# Recognition of Major Sperm Protein by a Series of Nanobody Variants

The target was major sperm protein from Caenorhabditis.

Target sequence: MSLTFNTTSLRWVAPEGQAIVKISNATQQRFAIKIKTTNVDVYKTTPNTDFINPGFTLNLVVCRGKAPMKEDKLAINYIEVSGNAQRHGKRVNGLQPGVKPNVYMITMKCEETPPAPGAP

Starting nanobody, numbered sequentially along the chain: QLQLVESGGGLVQPGGSLRLSCEASGFTVSTYSMYWYRQAPGKQRELVAFILLSGRINYADSVKGRFTISRDNAKNTVYLQMNSLRPEDTAIYYCVTQASRGGRFNAYWGKGTPVTVSS

Co-folded model of the target and the binder:
Amino acid sequence: MSLTFNTTSLRWVAPEGQAIVKISNATQQRFAIKIKTTNVDVYKTTPNTDFINPGFTLNLVVCRGKAPMKEDKLAINYIEVSGNAQRHGKRVNGLQPGVKPNVYMITMKCEETPPAPGAP
Amino acid sequence: QLQLVESGGGLVQPGGSLRLSCEASGFTVSTYSMYWYRQAPGKQRELVAFILLSGRINYADSVKGRFTISRDNAKNTVYLQMNSLRPEDTAIYYCVTQASRGGRFNAYWGKGTPVTVSS
């Protein structure tokens, strides 16, 4: 049982946008997370690193700045950590030597033609 | 269920004003980015204005200085105040948001409110 995510993709209806991705921890384990993107000039996230305690949900704010259409990706890296693990700046991954974090990928697109309104 | 309902459209003379409302249910407007689009018959849909969840606001060049978007969290409503209306503003106006449902990040559109600007 691991972290769960409320979406696999962000498909923006406008050249700029802000959306929330929900990351839920229904396990009894604590996780450290770090967010990476294929386009750091266009996408910023709040937070960029964090811990998610058992039973909690993190609301990750994904901000898209105005930029040309391009497919991009958001990588949510996460790893189990002890209850007393600490963040030192932005380093939260690899707290134990040789352990690789899990990665959840979100595909991000900006539609040149926004979806049509629902038909009557 | 997530729902958006526009109101406040109607017939108005050039130079007149209208205030459109977008009332949300099933979510809180302050936690979502909200967009106004319009579509005239036979034309492509165009972005008019937006207010992002952070409060960042922007307008299309064609409406700058005439239209104002705002948010009233107590009424869970987003407004578009339209002043100095012109015939070219004639369109169906839609409010739009995006939310995750069923594992997909979907666009949610209101039914639209028609605005006609004519002498």

All structures and binding changes described here were predicted by computation, and none was observed in an experiment.

## Round 1: p.Tyr35His

This round examined p.Tyr35His in CDR1 of the starting design, which served as the template, meaning the best design so far. Predicted binding was greatly diminished. Tyr35 had rested against target Val13 and Ala14 and hydrogen-bonded to the backbone of target Glu16. The variant could not be placed reliably on the target, perhaps because histidine is too short to stand in for the tyrosine hydroxyl. The template was kept.

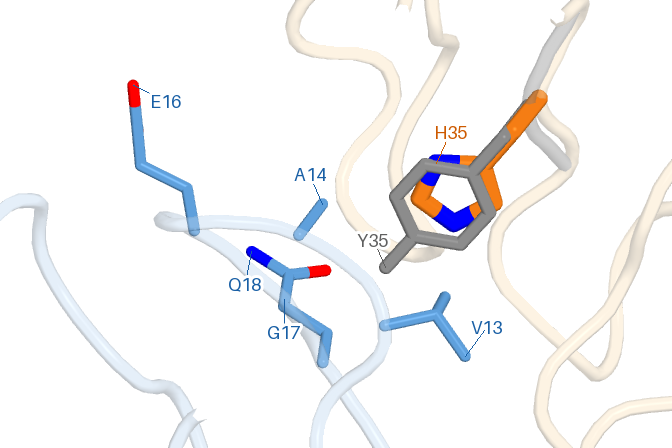
The p.Tyr35His variant laid onto the template's pose, with the old side chain gray, the new one orange, and target Val13, Ala14 and Glu16 among the blue residues. Here and below, any dashes link polar atoms that lie close in one sampled model; only those that persist from model to model count as bonds in the text.

## Round 2: p.Ser100Leu/p.Asn106Asp

Under p.Ser100Leu/p.Asn106Asp, both in CDR3, predicted binding was better, and the variant became the template. Leu100 lay against target Asn6, as serine had. Asn106 had lacked a steady partner, whereas Asp106 formed a salt bridge with target Arg11. Binder Leu53 gained contact with target Ile20, and binder Val96 replaced Gln98 against target Val13. The charge pair offered a plausible explanation, but neither mutation was made alone.

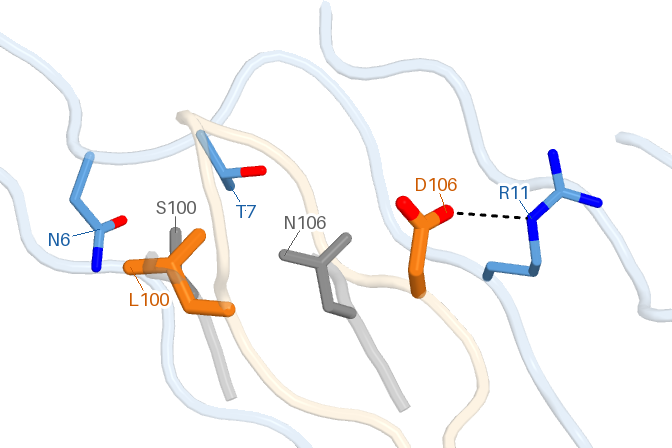
The p.Ser100Leu/p.Asn106Asp sites with target Asn6, Thr7 and Arg11.

## Round 3: p.Phe50His/p.Ser54Asn

The prediction for p.Phe50His/p.Ser54Asn in CDR2 was that binding went sharply down, so the template stood. Phe50 had leaned on target Glu16, and Ser54 had hydrogen-bonded to target Gln18 through both backbone and side chain. No dependable complex emerged for the variant. A smaller, more polar ring or a longer hydrogen-bonding group could each have upset the fit.

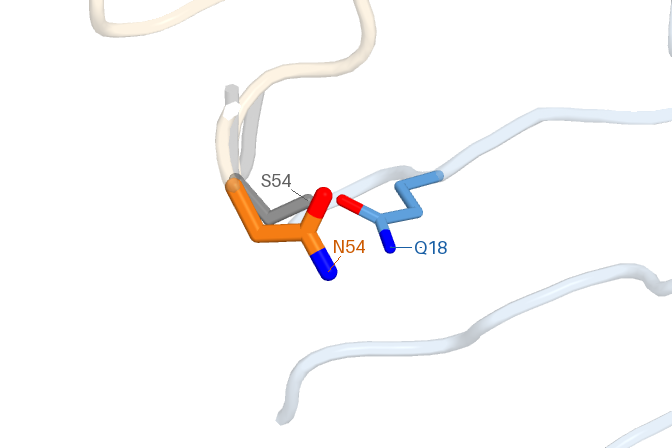
The p.Ser54Asn site with target Gln18.

## Round 4: p.Leu53Phe

Modelling suggested that p.Leu53Phe in CDR2 strongly hindered recognition of the target, and it was dropped. The ring kept leucine's contacts with target Gln18, Ala19 and Ile20 and reached target Val61 as well. Amid other rearrangements, however, binder Ser33 lost its hydrogen bond to the target Gln18 backbone, and binder Tyr35 and Val96 parted from target Val13. These losses may have outweighed the added contacts on this template.

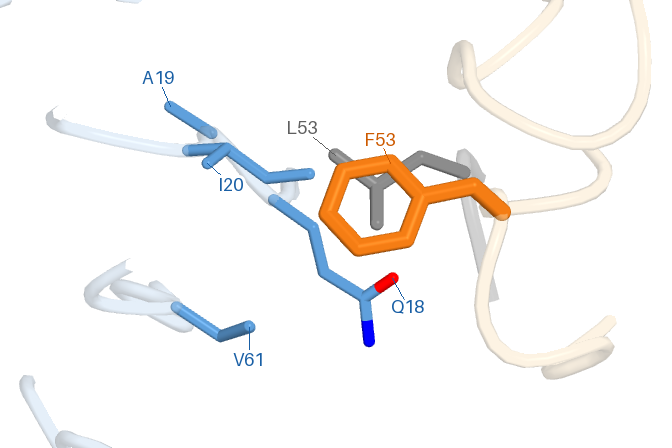
The p.Leu53Phe site with target Gln18, Ala19, Ile20 and Val61.

## Round 5: p.Leu53Tyr/p.Gln98Tyr

Here p.Leu53Tyr/p.Gln98Tyr was examined. Computed binding was severely diminished, and the template was retained. Leu53 had covered target Gln18 to Ile20, while Gln98 in CDR3 had touched target Trp12 and hydrogen-bonded to the target Arg11 backbone. The variant's placement was uncertain. Bulky rings may have crowded the interface, though the blame could not be divided between them.

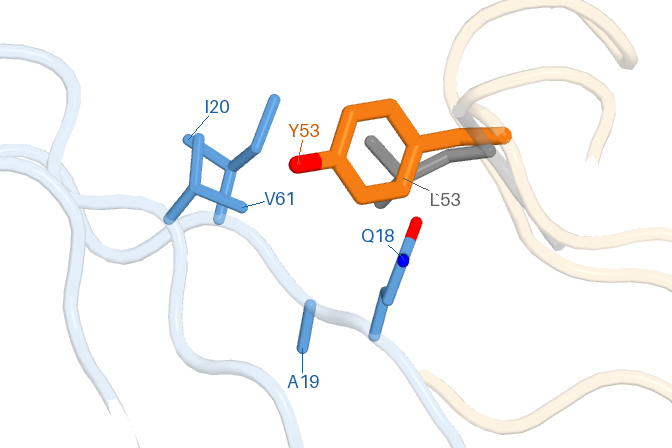
The p.Leu53Tyr site, laid onto the template's pose, with target Gln18, Ala19, Ile20 and Val61.

## Round 6: p.Thr97His/p.Phe105Lys

With p.Thr97His/p.Phe105Lys in CDR3, modelled binding was far worse, and both mutations were discarded. Residue 97 only grazed target Val13 in either form. Phe105 had sat against target Thr7 and Leu10, but Lys105 found no stable partner. The binder shifted, its Leu100 leaving target Asn6 and its Gly103 losing hydrogen bonds to target Thr7 and Thr8. A charge probably suited this partly nonpolar patch poorly, although His97 may have contributed.

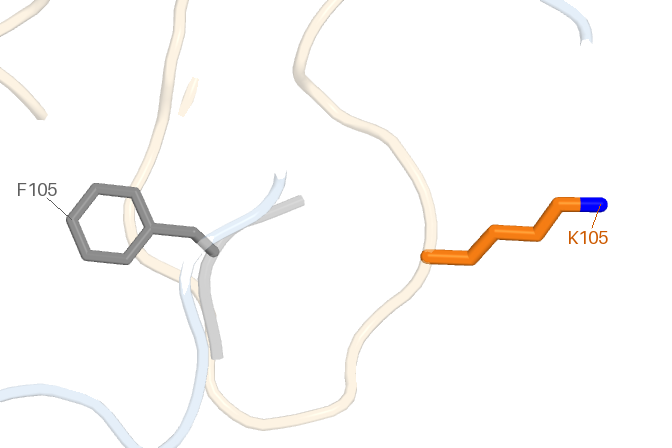
The p.Phe105Lys site, with the old binder laid onto the new pose and no target residue near enough to draw.

## Round 7: p.Asn58Met

For p.Asn58Met in CDR2, the computed call was that binding went down, leaving the template in place. Asn58 had brushed target Glu16, whereas methionine made no lasting contact, and binder Gln98 regained contact with target Val13. A polar amide may be the better neighbour for glutamate, but such small changes did not clearly explain the decline.

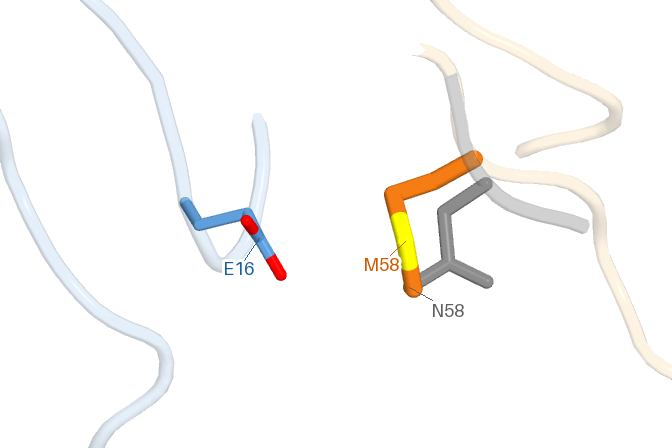
The p.Asn58Met site with target Glu16.

## Round 8: p.Gln98Trp/p.Phe105Trp

The model indicated that p.Gln98Trp/p.Phe105Trp greatly hindered recognition, and the pair was not kept. Binder Gln98 had engaged target Arg11 and Trp12, and binder Phe105 had met target Thr7 and Leu10. With tryptophan at both CDR3 positions, no convincing bound arrangement was found. The loop may have run too close to the target strand to accommodate one or both indoles.

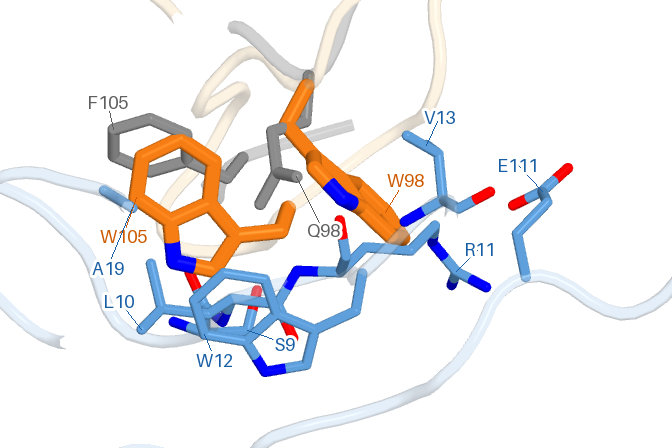
The p.Gln98Trp/p.Phe105Trp variant laid onto the template's pose, with target Ser9 to Val13, Ala19 and Glu111.

## Round 9: p.Leu100Ile

When p.Leu100Ile was examined, predicted binding was essentially unaffected, and the template kept leucine. Isoleucine preserved the contact with target Asn6 and added target Thr7 and Val21. Elsewhere, binder Gln98 engaged target Val13 as binder Tyr35 and Val96 released it, and binder Leu53 left target Ile20. Moving the side-chain branch apparently redistributed contacts without net benefit.

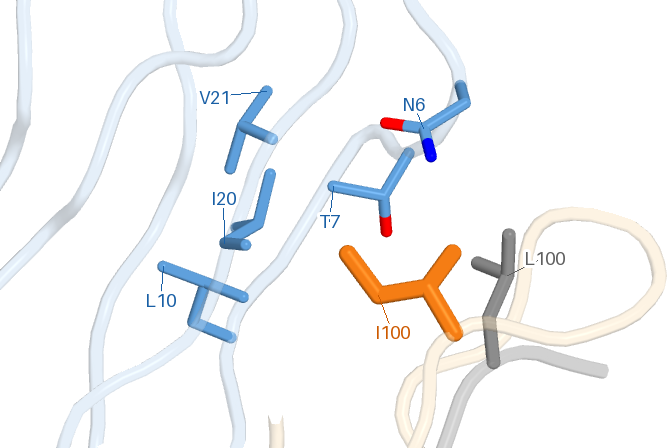
The p.Leu100Ile site with target Asn6, Thr7, Leu10, Ile20 and Val21.

## Round 10: p.Ser33Arg

Under p.Ser33Arg in CDR1, binding was expected to be far worse, so serine stayed. Its hydroxyl had hydrogen-bonded to the backbone of target Gln18, an interaction requiring close approach. The variant had no trustworthy position on the target, which suggested that a long, charged side chain did not fit in that space.

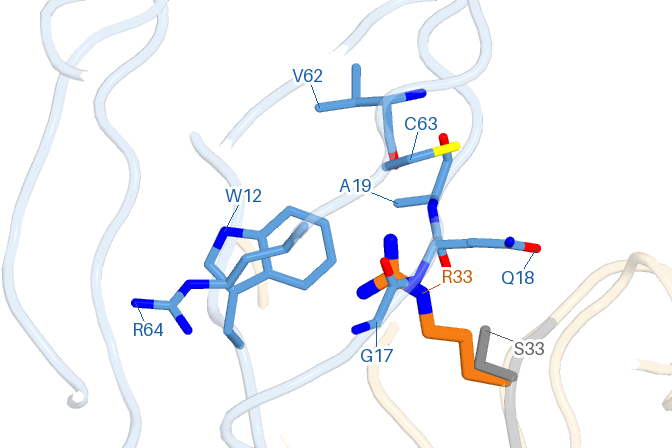
The p.Ser33Arg variant laid onto the template's pose, near target Trp12, Gly17, Gln18 and Arg64.

## Round 11: p.Ala107Pro

The prediction for p.Ala107Pro in CDR3 was that binding went up, and this variant became the template. Ala107 had touched target Glu111, whereas proline settled against target Arg11 and Val13. Binder Phe105 gained a main-chain hydrogen bond with target Arg11, and the binder Gly103 backbone gained one to target Thr8, although framework Trp109 left target Pro114. Proline restricts backbone rotation, so it may have both supplied nonpolar surface and steadied the loop alongside the target strand.

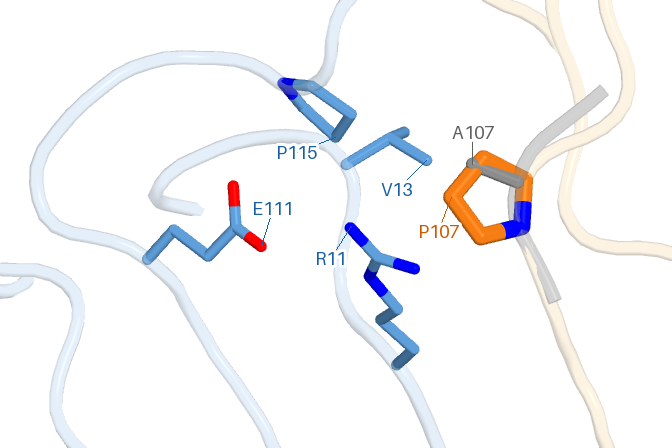
The p.Ala107Pro site with target Arg11, Val13, Glu111 and Pro115.

## Round 12: p.Phe105Ile

Modelling suggested that p.Phe105Ile enhanced recognition, and it was carried into the template. Like phenylalanine, isoleucine lay against target Thr7 and Leu10 and paired its backbone with those of target Ser9 and Arg11. It gave up contact with target Ile20, while its backbone gained a hydrogen bond to target Thr7. Given the earlier variants containing lysine and tryptophan, a compact hydrophobic residue seemed to suit this close backbone pairing.

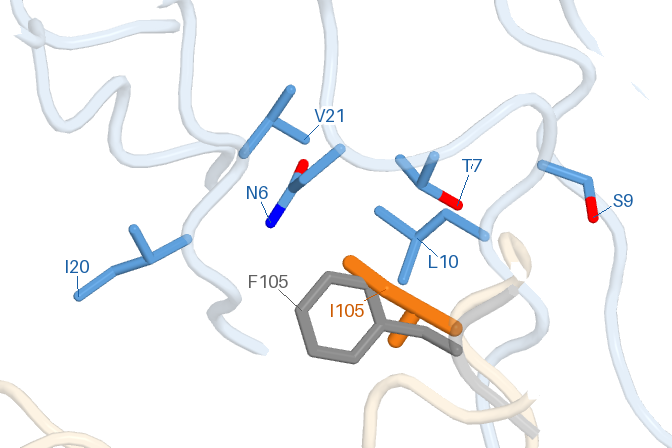
The p.Phe105Ile site near target Thr7, Ser9, Leu10 and Ile20.

## Round 13: p.Tyr35Phe/p.Arg104Leu

This round examined p.Tyr35Phe/p.Arg104Leu. Predicted binding was greatly diminished, and the template was unchanged. The binder moved, placing Phe35 against target Pro114 and Pro115, away from tyrosine's target partners Val13, Ala14 and Glu16. In CDR3, Arg104 had skimmed target Thr7 to Ser9, and leucine held no steady contact. As in round 1, losing the hydroxyl that bonded to the target backbone was a likely cause, though the second mutation could not be excluded.

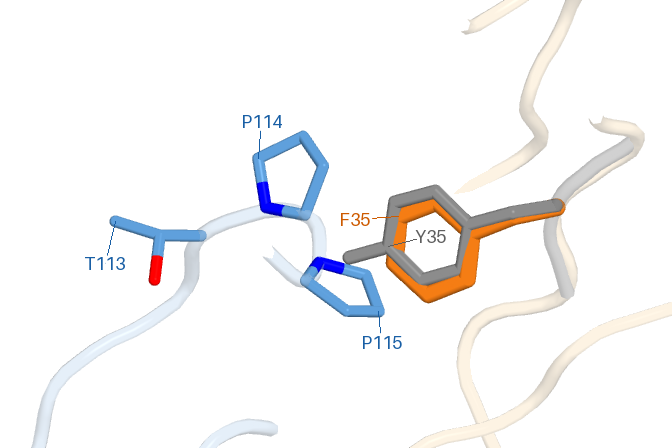
The p.Tyr35Phe site, with the old binder laid onto the new pose, near target Thr113, Pro114 and Pro115.

## Round 14: p.Leu53Phe

Under p.Leu53Phe, now on the template carrying Ile105 and Pro107, modelled binding was about the same, and leucine was retained. Phe53 again added contact with target Val61 and a hydrogen bond from its backbone to target Gln18. Unlike in round 4, nothing was lost elsewhere. The altered CDR3 may have helped the interface tolerate the ring, but the longer reach brought no advantage.

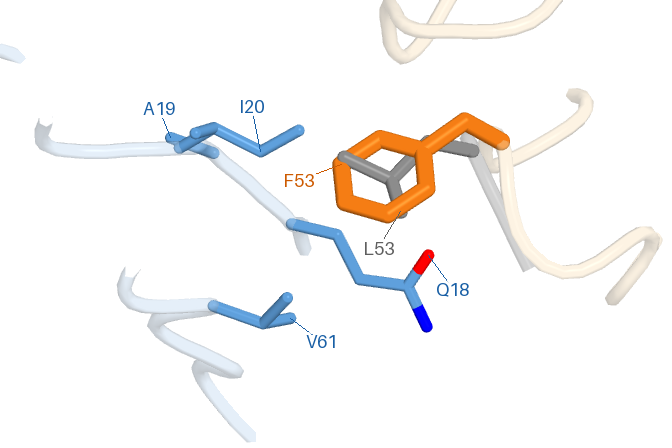
The p.Leu53Phe site with target Gln18, Ala19, Ile20 and Val61.

## Round 15: p.Tyr32Ser/p.Leu100Thr

The call for p.Tyr32Ser/p.Leu100Thr was that predicted binding stayed flat, and neither mutation was adopted. Residue 32 in CDR1 had no persistent target contact before or after. Thr100 met target Asn6 more lightly than leucine had, while binder Trp109 returned to target Pro114. Together with round 9, this suggested that position 100 was fairly permissive.

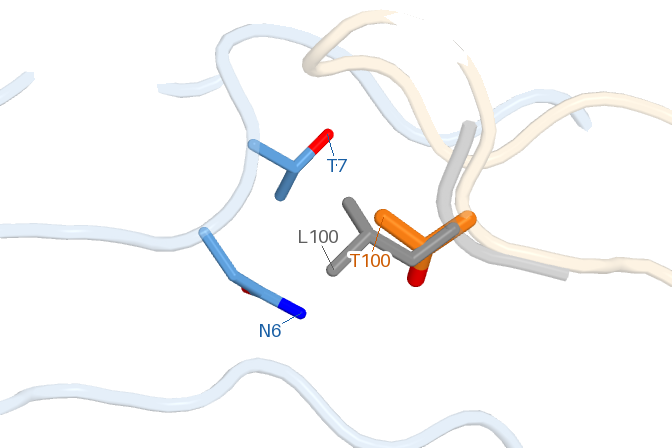
The p.Leu100Thr site with target Asn6 and Thr7.

## Round 16: p.Ser33Arg

The model indicated that p.Ser33Arg, repeated on the current template, severely hindered recognition, and it was again discarded. Replacing the serine that bonded to the target Gln18 backbone once more left the complex poorly defined. The CDR3 changes had evidently not relieved what was probably a local lack of room.

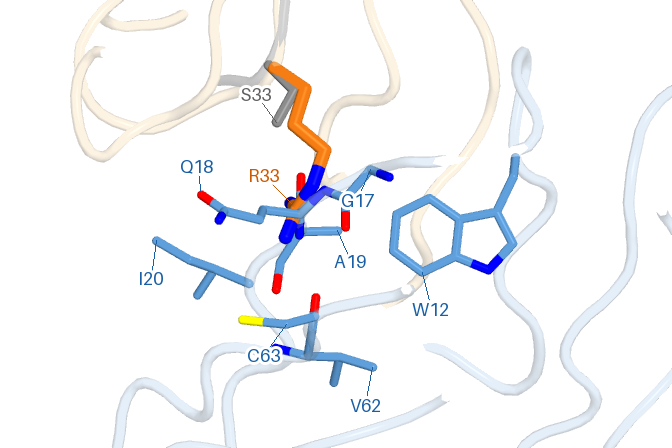
The p.Ser33Arg variant laid onto the template's pose, near target Trp12, Gly17, Gln18 and Ala19.

## Round 17: p.Asp106Gln

Here p.Asp106Gln was examined. Computed binding was largely unaffected, and aspartate remained. Glutamine replaced the salt bridge to target Arg11 with a hydrogen bond and close contact to the same residue. A neutral polar partner thus appeared sufficient, which cautioned against crediting the gain in round 2 to charge alone.

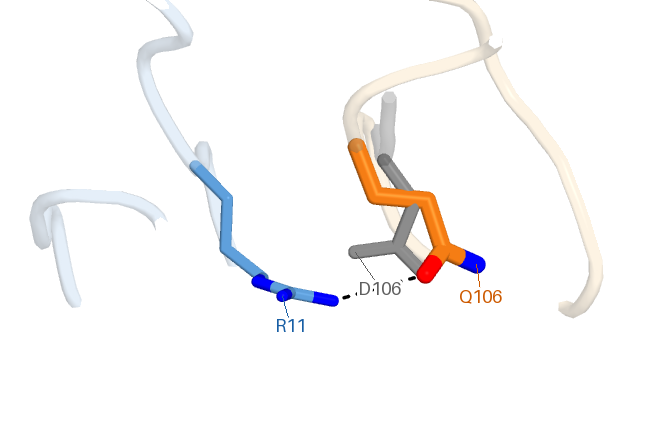
The p.Asp106Gln site with target Arg11.

## Round 18: p.Val96Ala

With p.Val96Ala at the base of CDR3, predicted binding hardly changed, so the template stood. The shorter side chain nearly lost touch with target Val13, binder Gln98 withdrew from that residue, and binder Ser54 lost a hydrogen bond to target Gln18. CDR1 may have compensated, as its Thr31, Tyr32 and Ser33 gained contacts with target Ile20, Ala19 and Gly17, respectively.

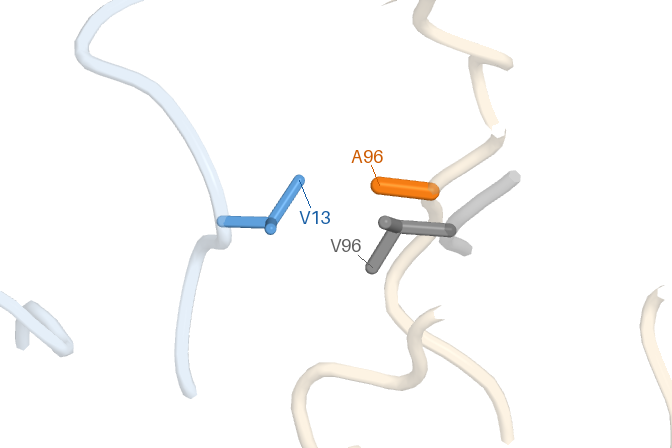
The p.Val96Ala site with target Val13.

## Round 19: p.Gly103Asp

For p.Gly103Asp in CDR3, the prediction was that binding stayed level, and glycine was kept. Aspartate preserved the hydrogen bonds to target Thr7 and Thr8. These came from the binder's main chain, which probably explained why adding a side chain mattered little.

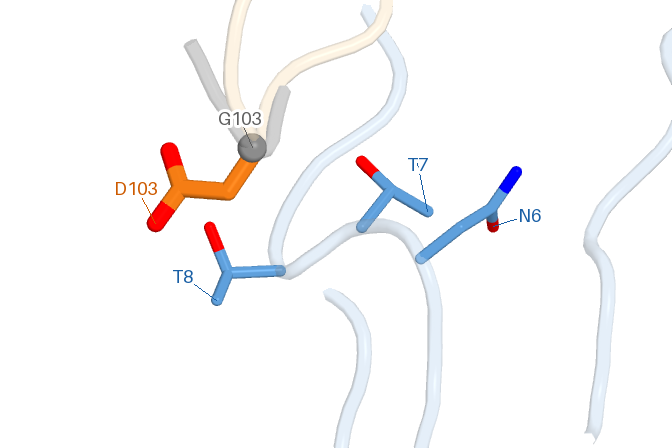
The p.Gly103Asp site with target Asn6, Thr7 and Thr8.

## What the target asked of a binder

The best design overall was that of round 12, carrying p.Ser100Leu/p.Phe105Ile/p.Asn106Asp/p.Ala107Pro. It was predicted to bind far better than the starting nanobody, and its interface was modelled with confidence.

Final sequence: QLQLVESGGGLVQPGGSLRLSCEASGFTVSTYSMYWYRQAPGKQRELVAFILLSGRINYADSVKGRFTISRDNAKNTVYLQMNSLRPEDTAIYYCVTQALRGGRIDPYWGKGTPVTVSS

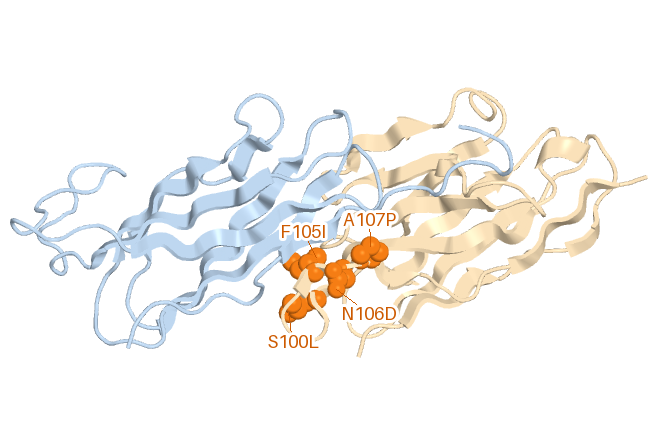
The whole final complex, with the target pale blue, the binder pale orange and the side chains that differ from the start as orange spheres.

The predictions favored a CDR3 whose backbone paired with the target between Thr7 and Arg11. They preferred a compact hydrophobic isoleucine at binder position 105, against target Thr7 and Leu10, and proline at 107, against target Arg11 and Val13. Either aspartate or glutamine at 106 served as a polar partner for target Arg11, while binder Gln98 lay beside target Trp12 and Val13.

Along target Val13 to Ile20, the favored designs kept hydrogen bonds to the target backbone from a small Ser33, from Tyr35 and from framework Tyr37, which was never varied. In CDR2 they retained Phe50 and the likewise untested Arg56 salt bridge at target Glu16, with polar Asn58 nearby and Leu53 and Ser54 at target Gln18.

The predictions disfavored arginine at binder position 33, histidine at 35 and methionine at 58, and phenylalanine at 53 was neutral at best. Paired mutations also warned, less specifically, against large aromatics at 98, lysine or tryptophan at 105, phenylalanine at 35, and histidine at 50 with asparagine at 54. Positions 32, 96, 100 and 103 tolerated the substitutions tried. Overall, the predictions favored preserving close hydrogen bonding to the target backbone over adding side-chain bulk.